# Designing a nanobody against a KilA-N domain protein

The target is a bacterial KilA-N DNA-binding domain-containing protein: MDIQAIQQIIFYVRGQRVILDFHLAELYEVETKILKQAVRRNIERFPDDFMFELTKDEINSLIHNIRSQSVIFNWPSITYTPFAFTEQGVAMLSSVLRSERAIKVNI

The starting nanobody, numbered sequentially along its chain, is: EVQLVESGGGVVQPGGSLRLSCVASRITRSSRLMAWYRQTPGNQRDWLATIDFDGDSGYADSVKGRFTVSRDNAKNTVYLQMNSLRPEDTALYYCRDFIDGYWGQGTLVTVSS

Modelled complex:
């Protein structure tokens, strides 16, 4: 995924730029469940300014904003609550996934 | 300010079971990562398990297969089911809220014959 495509998967939540777990899972070529499990096993490395769970209201607001704008991005059909990662959280996630024998991702 | 209260600790024989509860009050957000820790005197608190809002969990190797974390979001309560208890599980058990970093006061579990 090139830099321009990465910019299209950045959202604003709680006044911060974030990337969601399912997009990061795609970038790292791992299943979202595996990515989230690695975070839960290493939760002490993810303070709330690195990573947080979206609320139902935040999910609904993001979906509404996407539908009222360009159709370049489609929200995937998911039944779970996504994790959102700030820039610091993405850096930490890369380290965590590497130490848990994660697939390397070129960003 | 989040307030966490653990309960359910007690004295049990090796091989026994206990279920701990952690009730959260004064919650400012609905989406919360919670974890269980334990501590023996003179040592740091050891992470045991994490549970997310959807009920998905992760476990430390030392308790995997014996402990199960669960939650009831309607009651703002997280549980730790502890089975096949061993003397080395004797500790003060804490729950933690990761959004604000709050801890409960702990509940004592003693495993002795």

Every structure and outcome here comes from prediction, and none has been measured.

## Step 1: D52G

The substitution D52G ranks far lower than the starting design. D52, in the binder's CDR2, forms a salt bridge with R40 on a target helix and rests against target F83, although it also lies near the like charge of target E53. With glycine, the binder has no reliable predicted pose. Losing the salt bridge and packing probably outweighs any relief from repulsion. The starting sequence remains the working design.

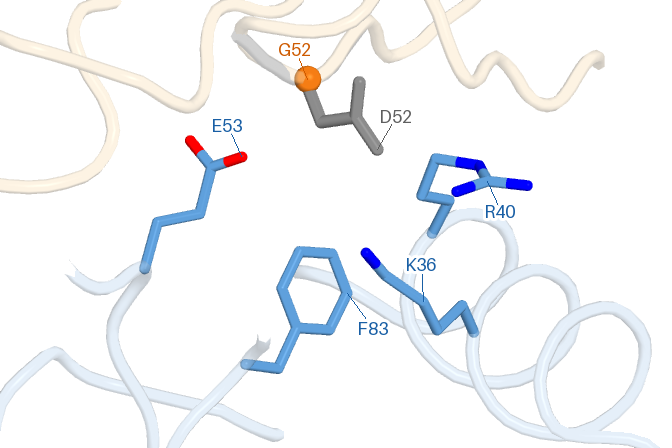
D52G overlaid on the earlier pose, with the old side chain in gray, the new residue in orange and target K36, R40, E53 and F83 in blue. The close-ups each come from a single predicted structure, whose polar contacts are dashed; the text counts only contacts that most of the models share.

## Step 2: L33V/S57A

L33V/S57A is expected to hurt badly. In CDR1, binder L33 lies against target I43, M51 and E53, while S57 in CDR2 hydrogen bonds to target R40 through its own backbone. The variant cannot be placed with confidence. Valine may be too short to reach the largely nonpolar patch, and alanine could alter the loop's shape, but their effects cannot be separated.

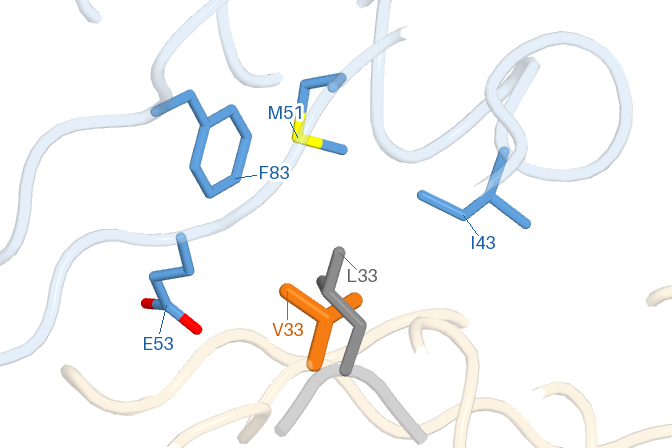
L33V near target I43, M51, E53 and F83.

## Step 3: T50L/F98Y

With T50L/F98Y, the design ranks much lower. Binder T50 in CDR2 hydrogen bonds to the backbone of target R40 and touches both R40 and I43. F98 in CDR3 also leans on I43. Leucine removes the threonine hydroxyl and tyrosine enlarges the aromatic side chain, so either could explain why no dependable pose remains.

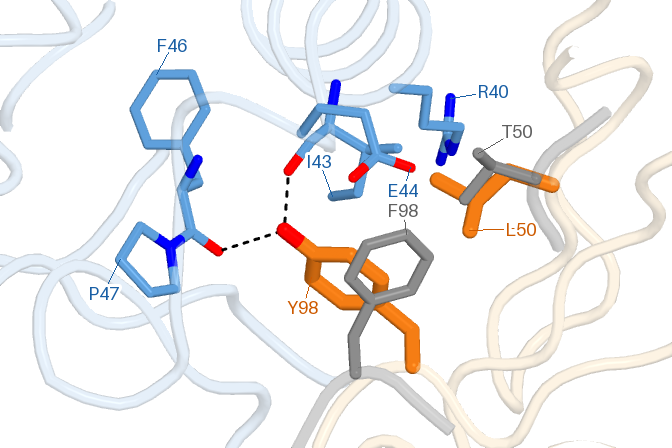
T50L and F98Y beside target R40, I43, E44, F46 and P47.

## Step 4: D56L

D56L falls far below the working design. This CDR2 aspartate only grazes target R40, so direct contacts do little to explain why the leucine variant has no settled pose. A negative charge may suit the surroundings of that arginine, or aspartate may support the turn of the loop.

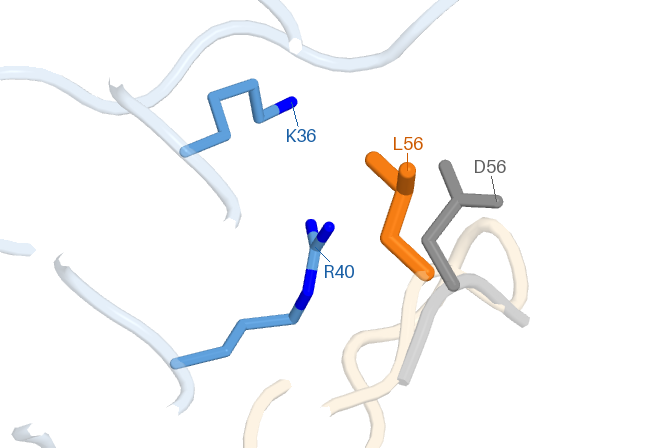
D56L overlaid on the earlier pose, near target K36 and R40.

## Step 5: S31R/D52E

The pair S31R/D52E is expected to hurt severely. Binder S31 in CDR1 hydrogen bonds to the backbone of target L54 and sits against T55, while binder D52 pairs with target R40. Arginine is much larger than serine, and glutamate keeps the charge of aspartate but extends its reach. The predicted placement becomes uncertain, and neither substitution can be singled out.

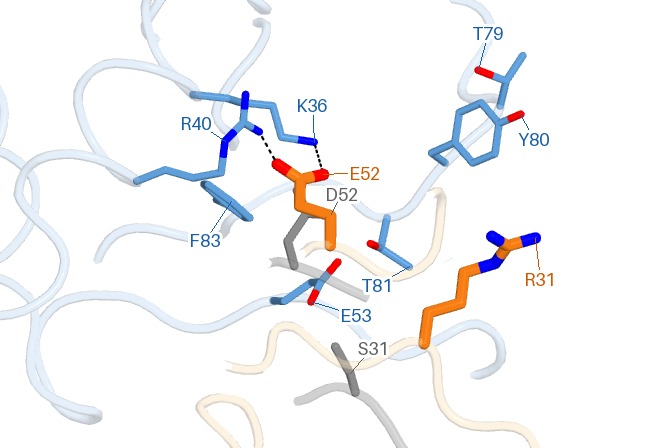
S31R and D52E with target K36, R40, E53, Y80, T81 and F83.

## Step 6: R29N

R29N ranks far lower. Binder R29 in CDR1 lies against target R14, putting like charges close together. A neutral asparagine should ease that repulsion, yet the variant has no convincing pose. The arginine may contribute something, through its length or its charge, that this contact does not reveal.

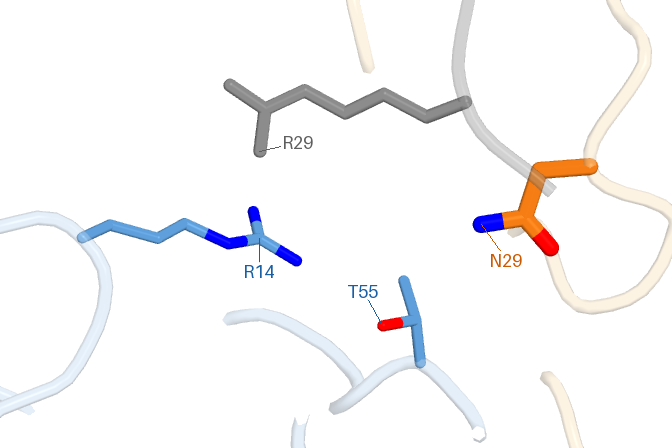
R29N overlaid on the earlier pose, near target R14 and T55.

## Step 7: R29E

A large drop in rank follows R29E. Glutamate could in principle turn the repulsion from target R14 into attraction, but no reliable complex is predicted. Since both removing and reversing the charge fare poorly, the nearness to R14 seems a poor guide to what binder position 29 needs.

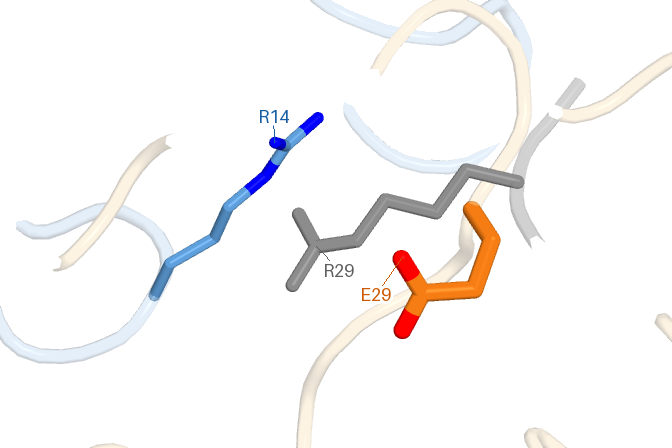
R29E beside target R14.

## Step 8: S31T

S31T is expected to hurt, though less than the earlier substitutions. Threonine retains the hydroxyl with which serine can bond to the backbone of target L54, but adds a branching methyl group. The pose is again uncertain, perhaps because there is little room beside target L54 and T55.

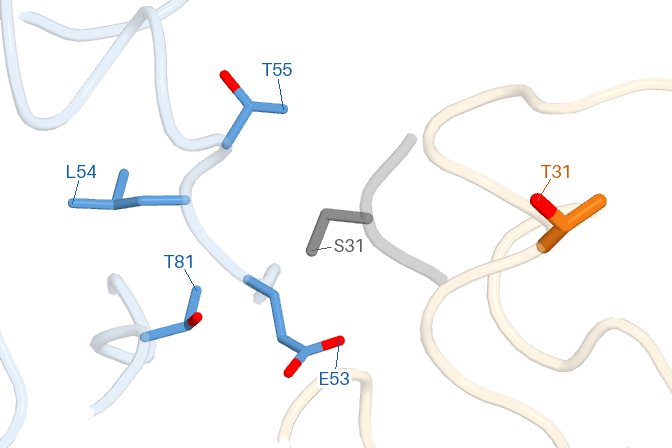
S31T overlaid on the earlier pose, with target E53, L54, T55 and T81.

## Step 9: R29T/G58L

R29T/G58L ranks well below the working design, by a wide margin. Binder R29 gives up its long, charged side chain near target R14, and G58 in CDR2, which only brushes target R40, gains a bulky one. The variant finds no clear placement. Leucine might crowd the target helix, but replacing R29 is already costly in steps 6 and 7 and could be enough here.

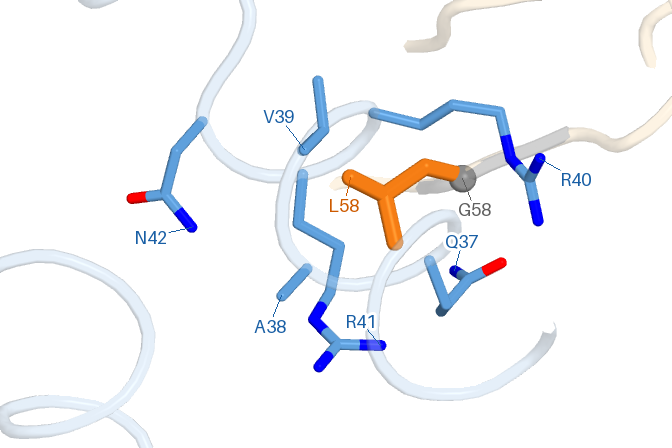
G58L overlaid on the earlier pose, alongside target residues Q37 to N42.

## Step 10: F98N

The substitution F98N ranks far higher. At this CDR3 position, phenylalanine offers only packing against target I43. Asparagine keeps that contact and hydrogen bonds to the backbone of target F46 and M51, while its own backbone bonds to that of target D48. Neighboring binder I99 now rests against D48 as well.

The likely lesson is that this spot, beside a nonpolar residue, also presents backbone groups that need polar partners. A small amide can satisfy them, whereas a phenyl ring cannot. The F98N variant becomes the working design.

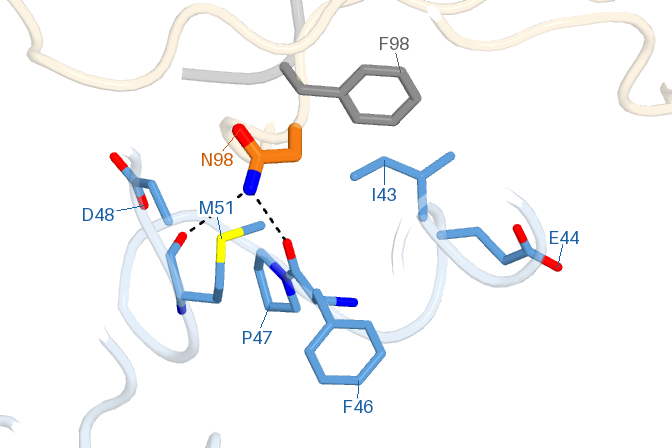
F98N among target I43, E44, F46, P47, D48 and M51.

## Step 11: R29Y/D100S

R29Y/D100S is expected to hurt greatly. In the new working design, binder R29 forms a salt bridge with target D48, and D100 in CDR3 has no lasting contact with the target. The variant cannot be positioned reliably. Tyrosine cannot supply the salt bridge, and a need for positive charge would fit every replacement of R29 so far, although D100S may also contribute.

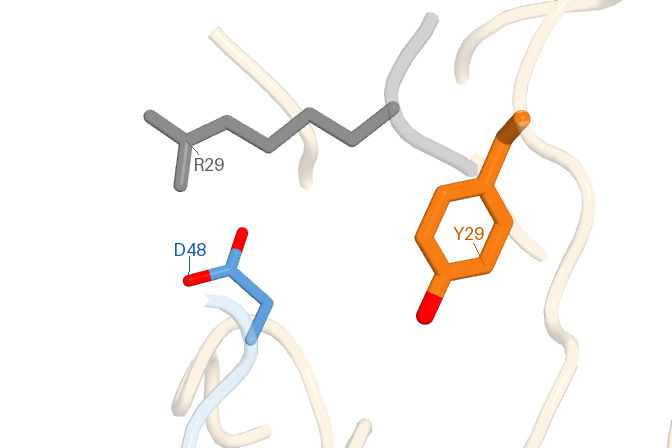
R29Y overlaid on the earlier pose, near target D48.

## Step 12: I99K

I99K leaves the ranking about the same. Isoleucine at this CDR3 position lies against target D48, and lysine does likewise without forming a salt bridge. Placing opposite charges near each other does not guarantee a gain. The working design keeps I99.

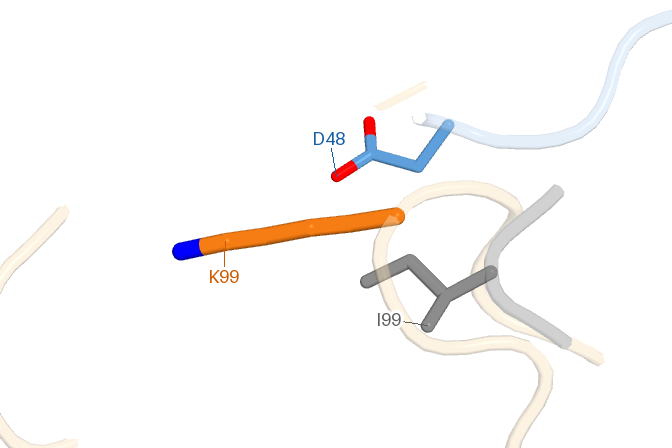
I99K next to target D48.

## Step 13: R29Y/F53R

Combining R29Y/F53R sends the design far lower in rank. Binder R29 again loses the charge that pairs with target D48. Binder F53 in CDR2 hydrogen bonds through its backbone to target E53, a bond that arginine could in principle keep. No trustworthy pose emerges, and this step cannot divide the cost between the substitutions.

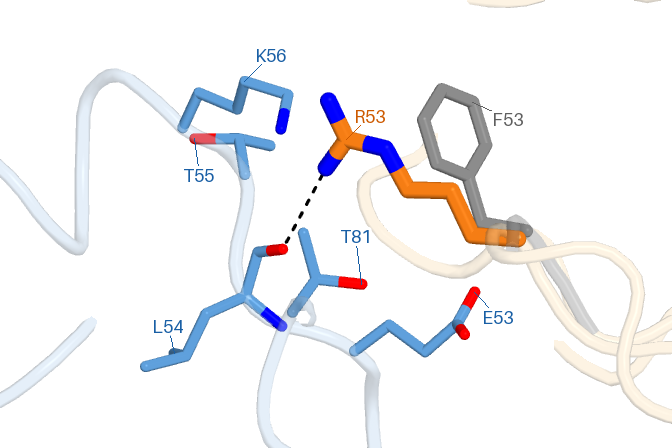
F53R near target E53, L54, T55, K56 and T81.

## Step 14: D54L/I99R

D54L/I99R is expected to do considerable harm. Binder D54 in CDR2 sits against target Y80 and T81 and hydrogen bonds to both the side chain and backbone of T81, while binder I99 touches target D48. The variant's placement is unresolved. Leucine cannot make those side-chain hydrogen bonds, and lysine is tolerated at position 99, so D54L is the likelier cause, though it is not tested alone.

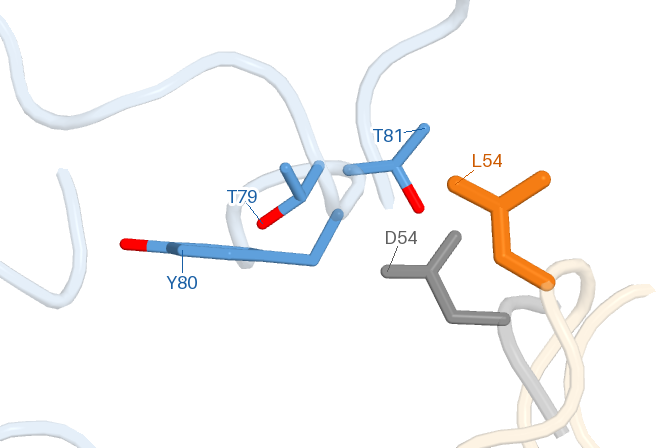
D54L beside target T79, Y80 and T81.

## Step 15: F53R

On its own, F53R ranks far lower than the working design. The arginine preserves the backbone hydrogen bond to target E53, adds packing against target E53 and T81, and bonds to the backbone of target L54. Elsewhere, binder T50 loses touch with target I43. That loss may signal a less favorable seating of CDR2, but the contacts do not fully explain so large a drop.

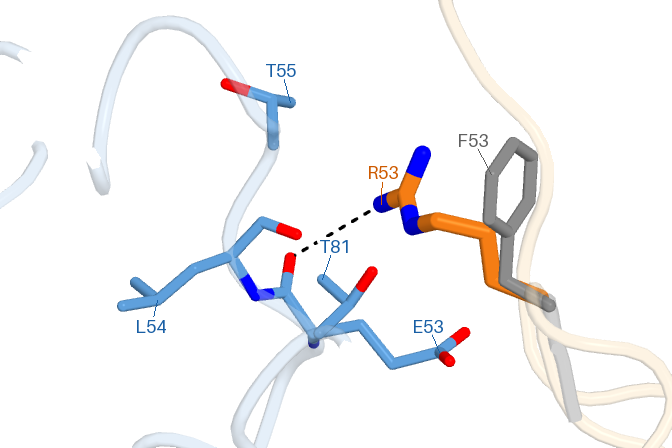
F53R with target E53, L54, T55 and T81.

## Step 16: R32G

R32G is expected to hurt substantially. Binder R32 in CDR1 makes only glancing contact with target E53, yet with glycine the pose is no longer dependable. Direct contacts explain little here. Glycine may loosen the loop next to binder L33, or remove a longer-range attraction to the target's glutamate.

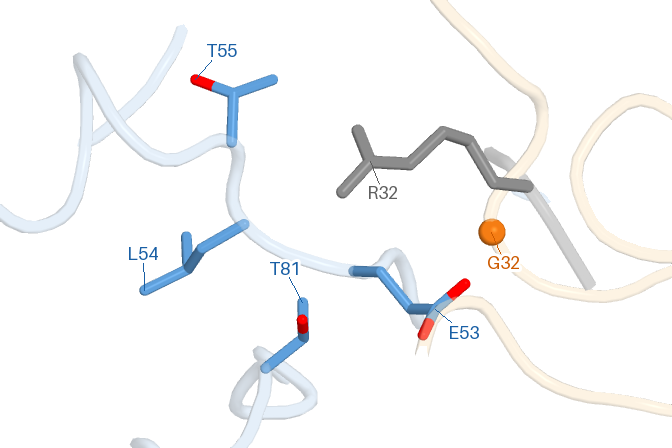
R32G overlaid on the earlier pose, with target E53, L54, T55 and T81.

## Step 17: F53R/G58A

Together, F53R/G58A rank higher than the working design. Binder R53 retains the backbone bond to target E53, lies against that residue and hydrogen bonds to the backbone of target L54. Where binder G58 only skims target Q37 and R40, alanine settles against R40. Binder S57 gains a hydrogen bond from its backbone to target Q37, and binder T50 keeps its contact with target I43.

This variant differs from that of step 15 only by G58A, so the alanine accounts for the turnaround when R53 is present. Its methyl group may steady CDR2 against the target helix. Whether R53 adds anything beyond G58A alone is untested. Both substitutions join F98N in the working design.

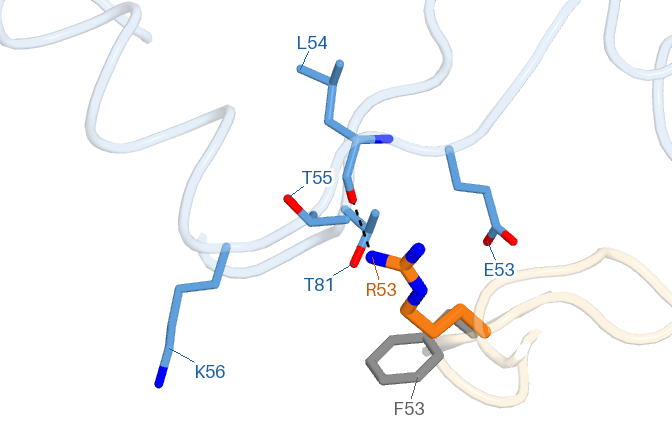
F53R alongside target E53, L54, T55, K56 and T81.

## Step 18: A58Y

A58Y ranks much lower. Binder A58 fits against target R40, and with tyrosine in its place no well-defined complex is predicted. The space beside the helix probably accommodates a methyl group but not a ring, which would also fit the result with leucine in step 9. The working design keeps A58.

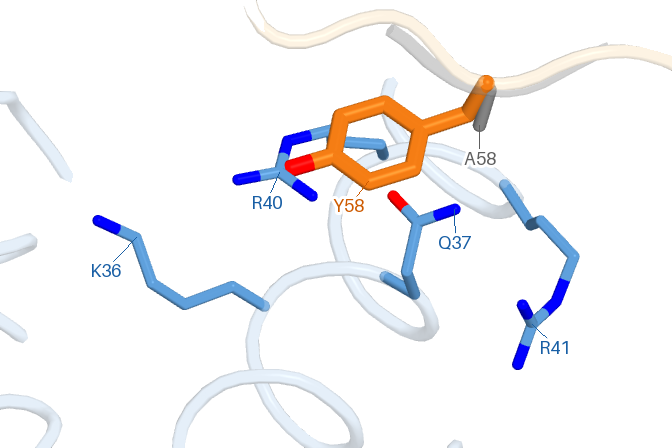
A58Y overlaid on the earlier pose, near target K36, Q37, R40 and R41.

## The final design

The best design overall carries F53R/G58A/F98N. It ranks far higher than the start, and its interface is predicted with confidence.

Its sequence is: EVQLVESGGGVVQPGGSLRLSCVASRITRSSRLMAWYRQTPGNQRDWLATIDRDGDSAYADSVKGRFTVSRDNAKNTVYLQMNSLRPEDTALYYCRDNIDGYWGQGTLVTVSS

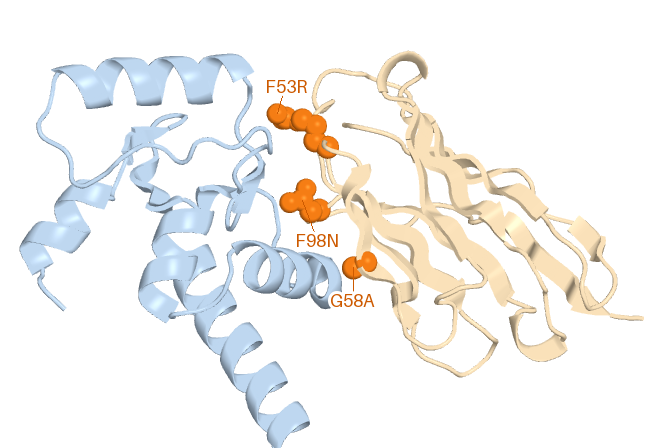
The whole final complex, with the target in pale blue, the binder in pale orange and the side chains that differ from the start as orange spheres.

## What this target wants from a binder

The predictions favor a CDR2 fitted closely around target R40. In the final design, binder D52 and D56 form salt bridges with this arginine, T50 bonds to its backbone and A58 supplies a small nonpolar contact. Along the same helix, binder S57 bonds to target Q37 and framework W47 rests against target R41. Binder L33 covers the nearby patch formed by target I43 and M51.

Around this center, the predictions favor polar groups that meet the target's backbone. The clearest case is asparagine at binder position 98, which reaches target F46, D48 and M51. Binder D54 bonds to target T81, and binder R53 to target E53 and L54, although R53 is favored only together with A58. Arginine is preferred at binder position 29, where it pairs with target D48, while position 99 accepts isoleucine or lysine.

The predictions argue against removing the binder's acids at 52 and 56, replacing R29 or R32, adding a branch at 31 or putting a bulky side chain at 58. Even residues with little direct contact can matter, and added contacts do not by themselves make a design rank higher.